Designing a nanobody against a ribonuclease P protein

A phenylalanine follows a proline in a helical stretch of our target, the ribonuclease P protein component of Rippkaea orientalis. Its flat, nonpolar ring is distinctive in a protein so rich in lysine and arginine. The binder is a nanobody, a single antibody domain with three variable loops, CDR1 to CDR3. All structures and effects described here come from computation rather than experiment.

Target sequence: MGLPKLNRLKSPREFQAVYQRGQRYQSDRLVLRVLWITDKTSNPAPTQFGIAISQKVSKKAVVRNRLKRQIKGAIRVLLPFIAPGAKIVISVRGNVSECQYEHFLRELKKLLIKAKIIYGHTREYFL

Starting nanobody: DVQLVESGGGLVQPGGSLRLSCAASESISSIDFMAWYRQGPGEQRELVAVIFGSTHTRYADSVKGRFTISRDNAKNMVYLLMSNLRPEDTAVYYCNRLGEDPWGQGTQVTVSS

Backbone model:
Amino acid sequence: MGLPKLNRLKSPREFQAVYQRGQRYQSDRLVLRVLWITDKTSNPAPTQFGIAISQKVSKKAVVRNRLKRQIKGAIRVLLPFIAPGAKIVISVRGNVSECQYEHFLRELKKLLIKAKIIYGHTREYFL
Amino acid sequence: DVQLVESGGGLVQPGGSLRLSCAASESISSIDFMAWYRQGPGEQRELVAVIFGSTHTRYADSVKGRFTISRDNAKNMVYLLMSNLRPEDTAVYYCNRLGEDPWGQGTQVTVSS
Repeated sequence: MGLPKLNRLKSPREFQAVYQRGQRYQSDRLVLRVLWITDKTSNPAPTQFGIAISQKVSKKAVVRNRLKRQIKGAIRVLLPFIAPGAKIVISVRGNVSECQYEHFLRELKKLLIKAKIIYGHTREYFL
Repeated sequence: DVQLVESGGGLVQPGGSLRLSCAASESISSIDFMAWYRQGPGEQRELVAVIFGSTHTRYADSVKGRFTISRDNAKNMVYLLMSNLRPEDTAVYYCNRLGEDPWGQGTQVTVSS
């Protein structure tokens, strides 16, 4: 099951901007690049995600697609807690061909909290 | 390394209520996500409820409006208040740090007349 359309990065230009200007966060198996979008309104756009899995991770398309689905599933669980106003590219590192969904969810939780996409600025709001 | 012990399950009639409890072996005040999962016979474990921080909650559609997750950091506890229970809520219920090892043994909830 895919991400909601409003939460998808769509263009190569958007990916490039995140690679060039985004802040990098990493874990054992994931890399996040986070670009906060300057926003003059009280109603920032929903945060958008792109997932990039290199053929260096696996040459088999079925493996890369499985990893993408697993990472999207983890994002979907976390979406209700995600602050708006960012563009995020998620890539993988290390040997991930045998990773399961729960491994990605665990690491994604940590990275999104560290990047203040989850709970950071809104911590006081939730208390 | 954090051990979680579920309790409070039992046999209830349809329409009944239960409160499940989850005791943590370490302080949970610094743990961001706590969750309840359930697993019916022959099924995979499914996410039922999540709490982030003290009050930010999310529920599976099948339990929304009937279940309430909460936490008490002073008592080192997480709760699931289940009301208006249905036979399809019958499962082993697990408390967990939203997908992290280890998993407890769970507590059985059976909804039957």

Numbering runs sequentially along each chain and follows no antibody scheme. Edits are always in the binder, and each mutant is built from and compared with the reference, the best design so far. Initially that is the starting nanobody, which has no reliably predicted position on the target.

We begin with F33Y/E100D/D101N, which adds a hydroxyl in CDR1 and, in CDR3, shortens one acid and neutralizes another. None of the old residues has contacts we can trust. The mutant ranks lower. Its placement is also uncertain, so no contact explains the decline and no single edit can be blamed.

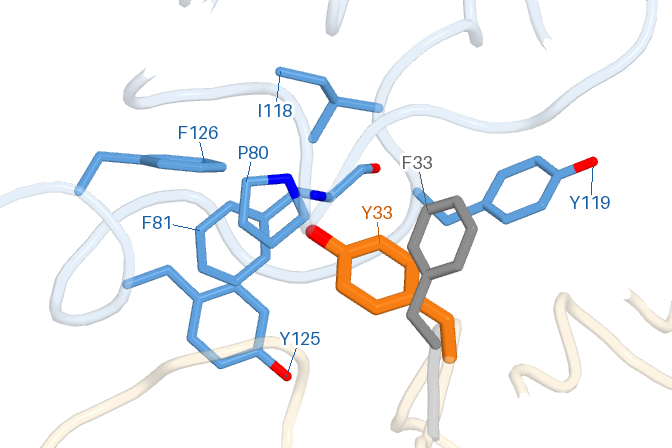
F33Y with the old binder laid onto the new pose, the old side chain in gray, the new in orange, and target residues including Phe81, Ile118 and Tyr119 in blue. In every panel, a dashed line is a polar contact in that particular model; only those that persist from model to model count as bonds in the text.

F52N replaces a CDR2 ring, which has no dependable contacts, with a small polar amide. Predicted binding is reduced, and the starting design remains the reference. With neither version docked reliably, there is no interface from which to read a cause.

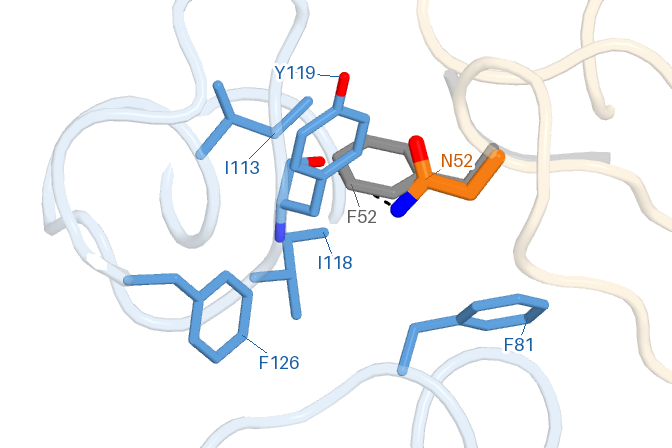
F52N near target Phe81, Ile113, Ile118 and Tyr119.

G53T/R58Y/G99A gives side chains to glycines in CDR2 and CDR3 and exchanges a CDR2 arginine for an aromatic residue, again at positions with no known partners. The modelled interaction gets stronger, and all three edits are carried forward. A credible pose now appears. Tyr58 lies against target Val77 and Phe81, the backbone of Ala99 hydrogen bonds to target Arg106, and Thr53 makes no consistent contact. A ring plausibly suits that nonpolar patch better than a positive charge, but this mutant cannot divide the credit among its edits.

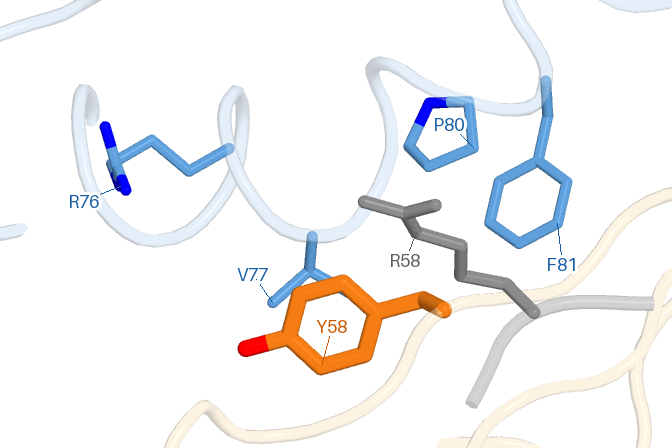
R58Y beside target Arg76, Val77, Pro80 and Phe81.

F33V puts a short, branched side chain in CDR1, where Phe33 nestles among target Leu78, Phe81, Lys109, Ile113 and Ile118. The mutant ranks far lower and can no longer be placed with confidence. Valine is hydrophobic too, so the likely problem is size and shape: it cannot span the surface that the ring covers.

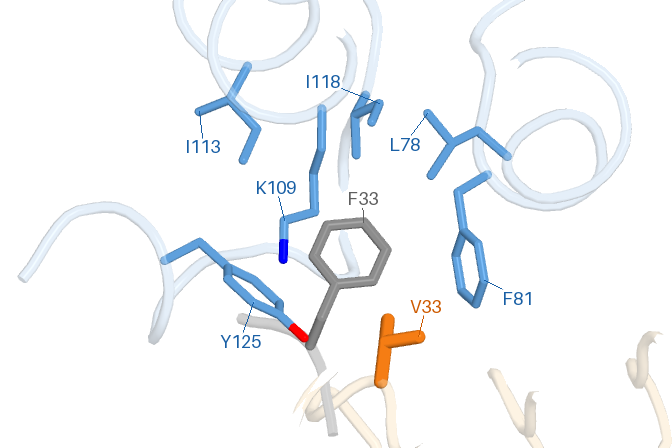
F33V among target Leu78, Phe81, Lys109, Ile113 and Ile118.

F33L/T55Y/L98M alters all three loops. Phe33 occupies the cluster just described, Thr55 has no regular partner, and Leu98 rests on target Leu105 and Lys109 while its backbone hydrogen bonds to Lys109. The combination is predicted to be strongly deleterious, and the pose becomes unreliable. Losing the Phe33 ring is a reasonable suspect, although either of the other edits could contribute.

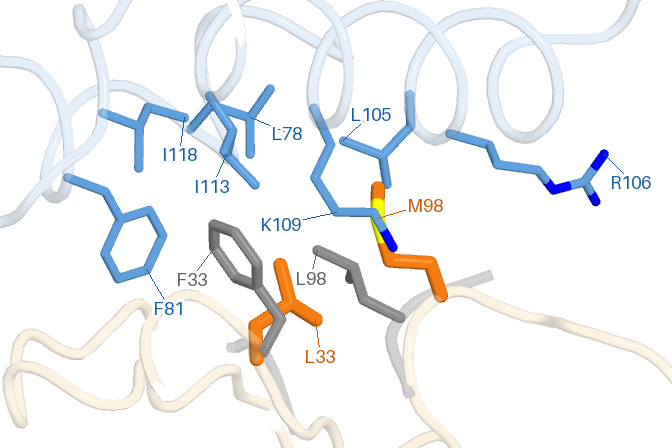
L98M and F33L superimposed on the reference pose, near target Leu78, Phe81, Leu105 and Lys109.

In F33L/H56F/Y58T, every edited residue starts out touching target Phe81: Phe33 from CDR1, and His56 and Tyr58 from CDR2, with Tyr58 also covering Val77. Predicted binding is sharply reduced, and no trustworthy pose remains. A new ring at position 56 apparently cannot make up for those removed at 33 and 58, though the individual effects are not separable.

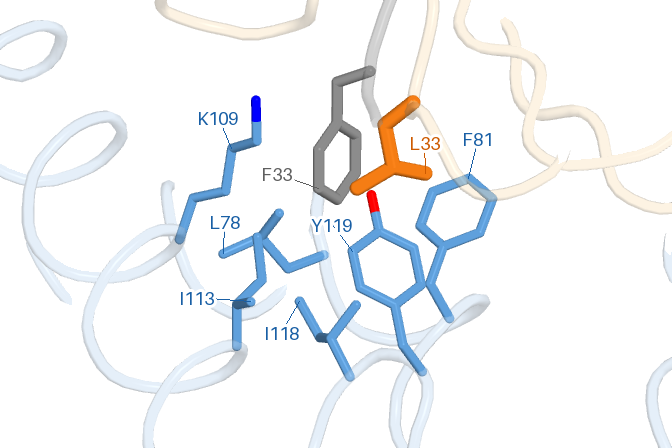
F33L with target Leu78, Phe81, Lys109, Ile113 and Ile118.

H56R exchanges the histidine lying against target Phe81 for a longer, positively charged residue. This edit is expected to enhance affinity, and the mutant becomes the reference. Arg56 touches the same Phe81, so the contacts alone do not explain the gain. Its long chain and flat guanidinium group may simply fit alongside the ring better.

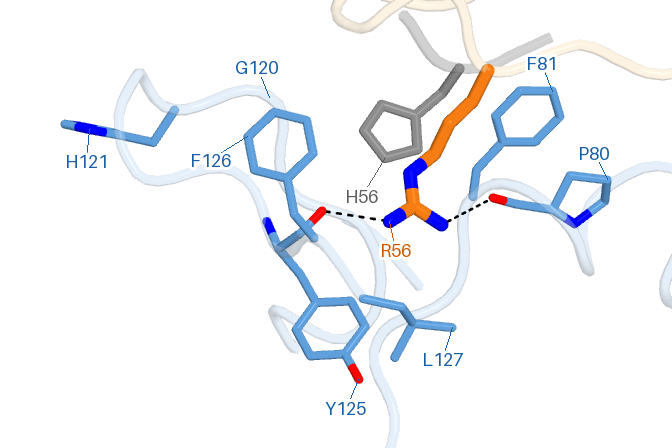
H56R near target Pro80, Phe81, Gly120 and His121.

T53A/T57L/L98W changes two peripheral CDR2 residues and enlarges one in CDR3. Thr53 only grazes target Gly120 and Glu124, Thr57 brushes Pro80 and Phe81, and Leu98 sits on Leu105 and Lys109. The modelled interaction gets much weaker, and the docking turns uncertain. Tryptophan may be too bulky for the space that leucine fills, but the threonine edits are not ruled out.

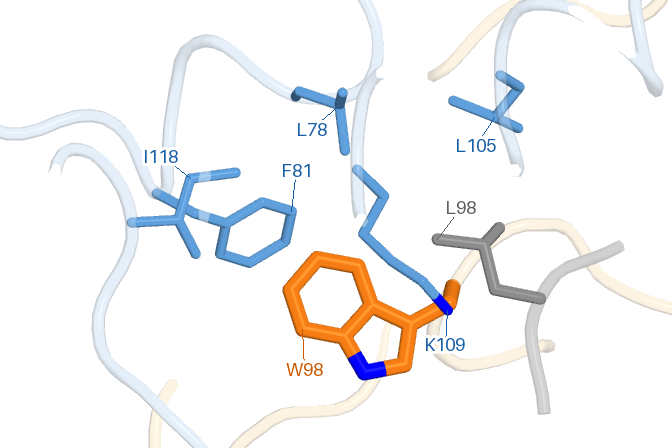
L98W beside target Leu78, Leu105, Lys109 and Ile118.

V50I adds a single carbon to a CDR2 valine in contact with target Phe81. The mutant ranks lower. Ile50 still meets Phe81, but a hydrogen bond elsewhere, from the binder's framework Tyr37 to target Glu102, disappears. The extra bulk may shift the binder a little, showing how a conservative edit can act at a distance.

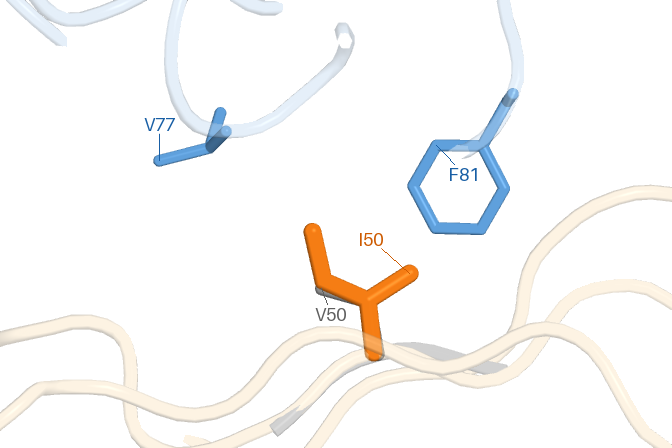
V50I next to target Val77 and Phe81.

Y58R restores the original arginine in place of the tyrosine covering target Val77 and Phe81. Predicted binding is greatly reduced, and the pose loses its definition. This isolates one of the three edits adopted together and shows that the reference depends on it. A flexible cation is probably a poor cover for this nonpolar patch, especially with target Arg76 nearby.

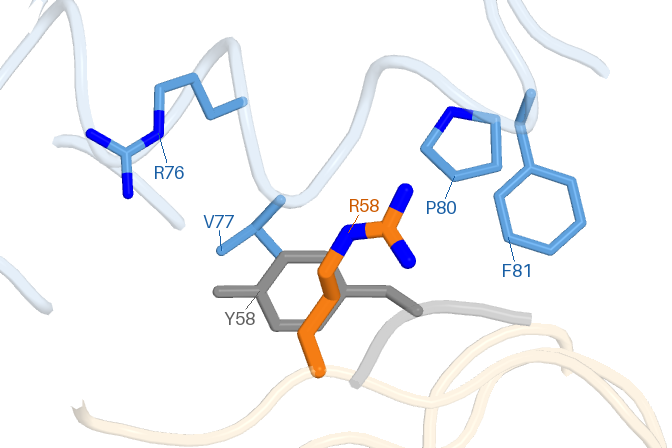
Y58R with target Arg76, Val77, Pro80 and Phe81.

L98E places an acid where the binder's leucine contacts target Leu105 and Lys109. The edit is predicted to be highly deleterious, leaving no dependable pose. Although lysine is positively charged, its tip sits on a nonpolar stalk, and that stalk is presumably what leucine uses. A carboxylate would be costly to bury between it and Leu105.

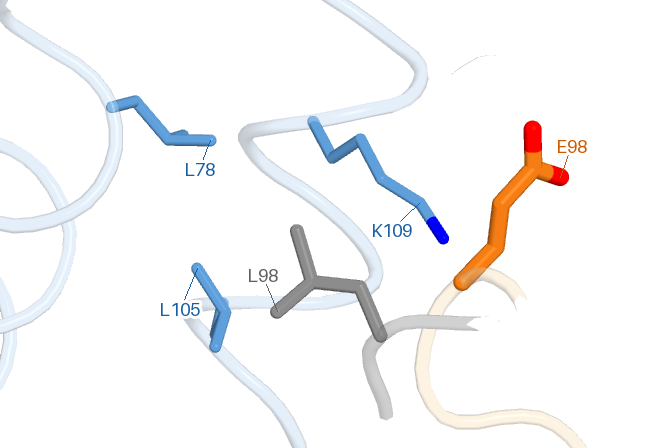
L98E superimposed on the reference pose, with target Leu78, Leu105 and Lys109.

R56V substitutes a compact hydrophobic residue for the arginine lying against target Phe81. The modelled interaction gets weaker. Val56 keeps Phe81 and also touches Pro80, so a new contact is no guarantee of a better design. Since histidine and valine both trail arginine here, its reach or its charged end may be what counts.

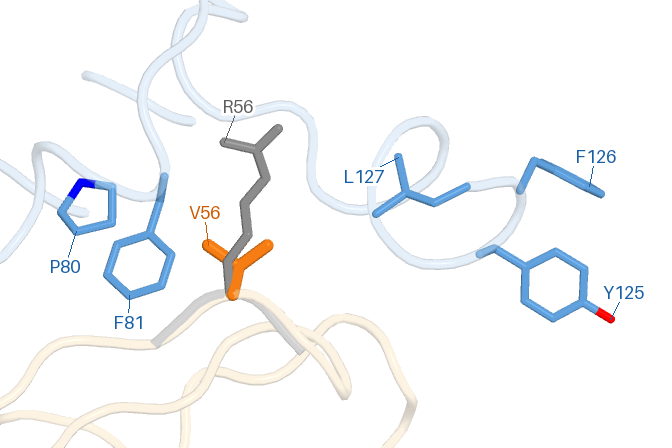
R56V near target Pro80, Phe81, Tyr125 and Phe126.

E100W introduces a large aromatic residue in CDR3, where Glu100 forms a salt bridge with target Lys109. This is expected to reduce affinity severely, and the binder has no settled position. Tryptophan cannot pair with the lysine's charge and may also crowd the helix. Compare position 98: two binder residues meet the same lysine, yet one seems to need a nonpolar side chain and the other an acid.

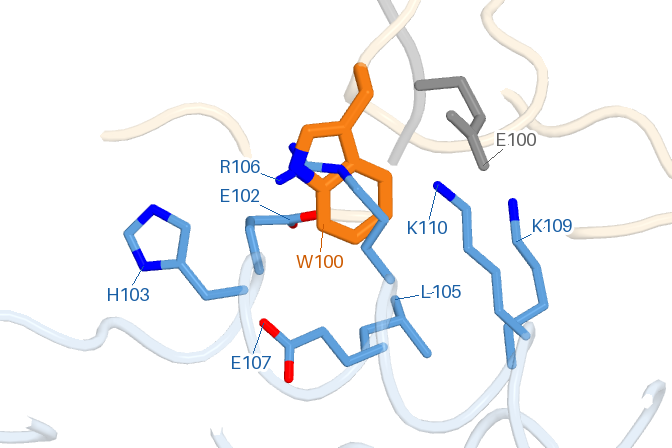
E100W superimposed on the reference pose, near target Arg106, Lys109 and Lys110.

Y58H puts a smaller, more polar ring on the patch formed by target Val77 and Phe81. The mutant ranks lower, though it retains a pose. His58 touches Pro80 and Phe81 but no longer Val77, and the hydrogen bond from binder Tyr37 to target Glu102 is lost. Histidine appears to do part of tyrosine's job, more than arginine does, without covering the whole patch.

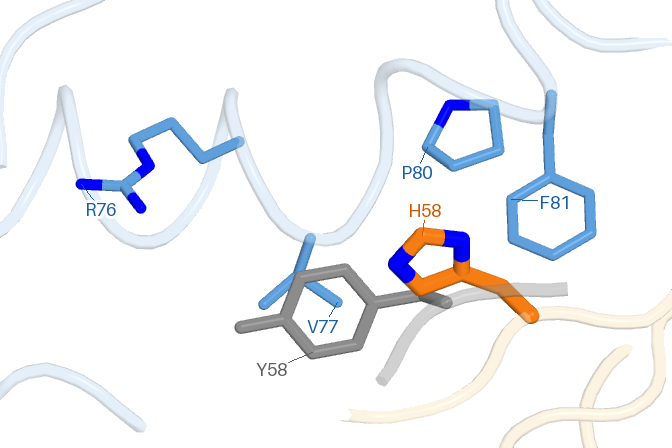
Y58H beside target Arg76, Val77, Pro80 and Phe81.

L98D offers an acid of about leucine's size to target Leu105 and Lys109, the partners of Leu98. Predicted binding is drastically reduced, with no reliable placement. Acids of both lengths give the same result, which suggests that the trouble is charge in a nonpolar spot rather than reach.

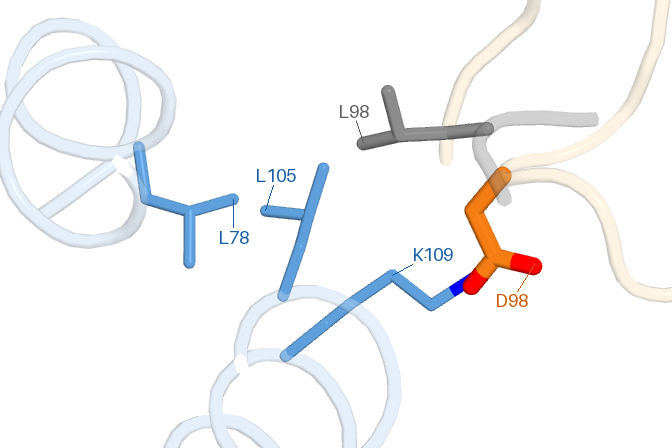
L98D superimposed on the reference pose, with target Leu78, Leu105 and Lys109.

F52N now comes up in the current reference, where Phe52 contacts target Phe81, Ile118, Tyr119 and Gly120. The modelled interaction gets much stronger, and the edit is kept. Asn52 retains only Phe81, but other binder residues gain contacts: Asp32 settles against target Ile113 and hydrogen bonds to His121, and Arg56 reaches Tyr119. Removing the bulky ring may let this target loop fit more closely to the binder. The same edit ranked lower in the starting design, so its value depends on the surrounding sequence, perhaps because a pose must exist before it can be refined.

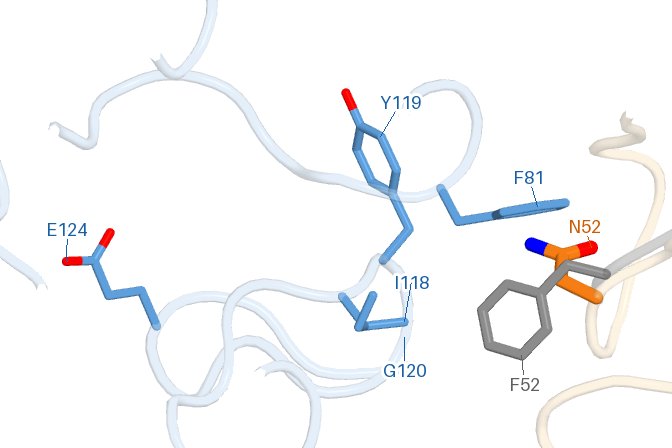
F52N with target Phe81, Ile118, Tyr119, Gly120 and Glu124.

I51M swaps a branched side chain for a flexible one at a CDR2 position that only skims target Phe81. Predicted binding is essentially unchanged, and the reference stays. Met51 is just as marginal a contact, which probably explains why the swap matters so little.

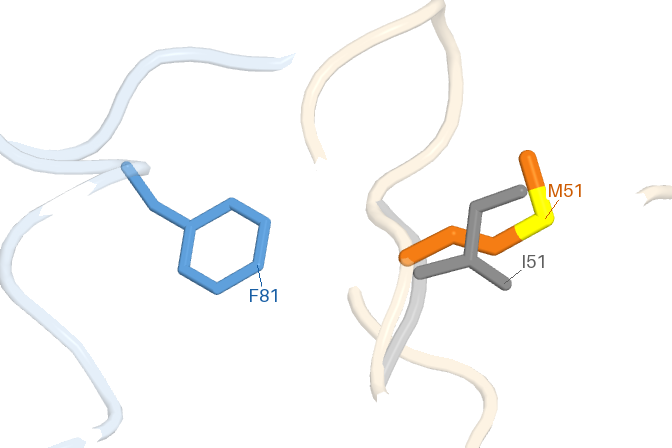
I51M near target Phe81.

Y58F removes the hydroxyl from the tyrosine that now lies across target Val77, Pro80 and Phe81. The edit is predicted to be about neutral, so tyrosine is retained. Phe58 covers the same residues, although binder Tyr37 no longer packs against target Glu102. Together with the arginine and histidine results, this suggests that the six-membered ring matters and the hydroxyl is dispensable.

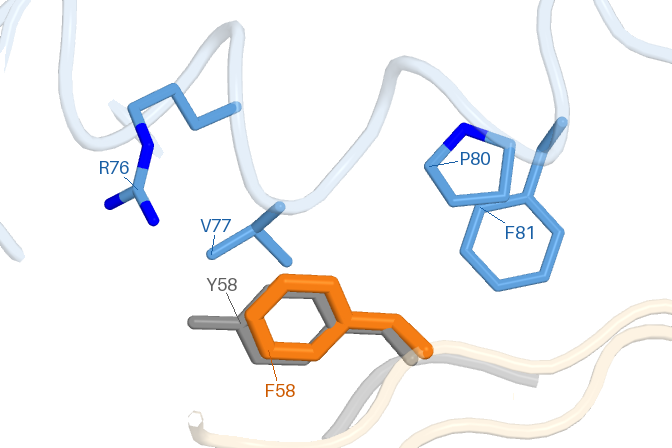
Y58F beside target Arg76, Val77, Pro80 and Phe81.

The best design overall carries F52N/G53T/H56R/R58Y/G99A. It ranks far higher than the starting nanobody and has a confidently predicted interface.

Final nanobody: DVQLVESGGGLVQPGGSLRLSCAASESISSIDFMAWYRQGPGEQRELVAVINTSTRTYYADSVKGRFTISRDNAKNMVYLLMSNLRPEDTAVYYCNRLAEDPWGQGTQVTVSS

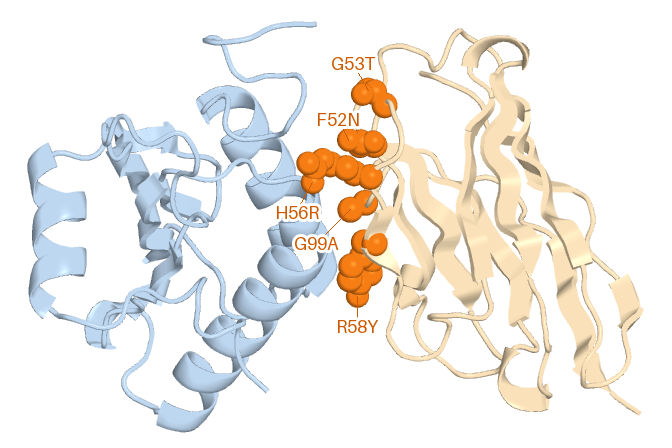
The whole final complex, with the target in pale blue, the binder in pale orange and the side chains that differ from the start as orange spheres.

What the predictions favor on this target is, first, close packing around its Phe81, which binder Phe33, Val50, Asn52, Arg56 and Tyr58 all touch. Position 33 does best with phenylalanine, which also reaches target Leu78, Lys109 and Ile118, and position 58 with tyrosine or phenylalanine over Val77 and Pro80. Arginine is preferred at 56, where in the final model it hydrogen bonds to the backbone of target Pro80. Valine beats isoleucine at 50, and once the pose is established, asparagine beats phenylalanine at 52, with binder Asp32 then meeting target His121.

The predictions also favor a CDR3 matched to the target helix bearing Leu105, Arg106, Lys109 and Lys110. Binder Leu98 supplies nonpolar packing, Glu100 pairs with both lysines, and the backbone of residues 97 to 99 hydrogen bonds to Arg106 and Lys109. Framework Tyr37 and Leu47 extend the interface to target Glu102 and Val77. The changes to avoid, according to these models, are shrinking the ring at 33, putting arginine or histidine at 58, adding bulk at 50, placing an acid at 98, and trading the acid at 100 for a large aromatic residue.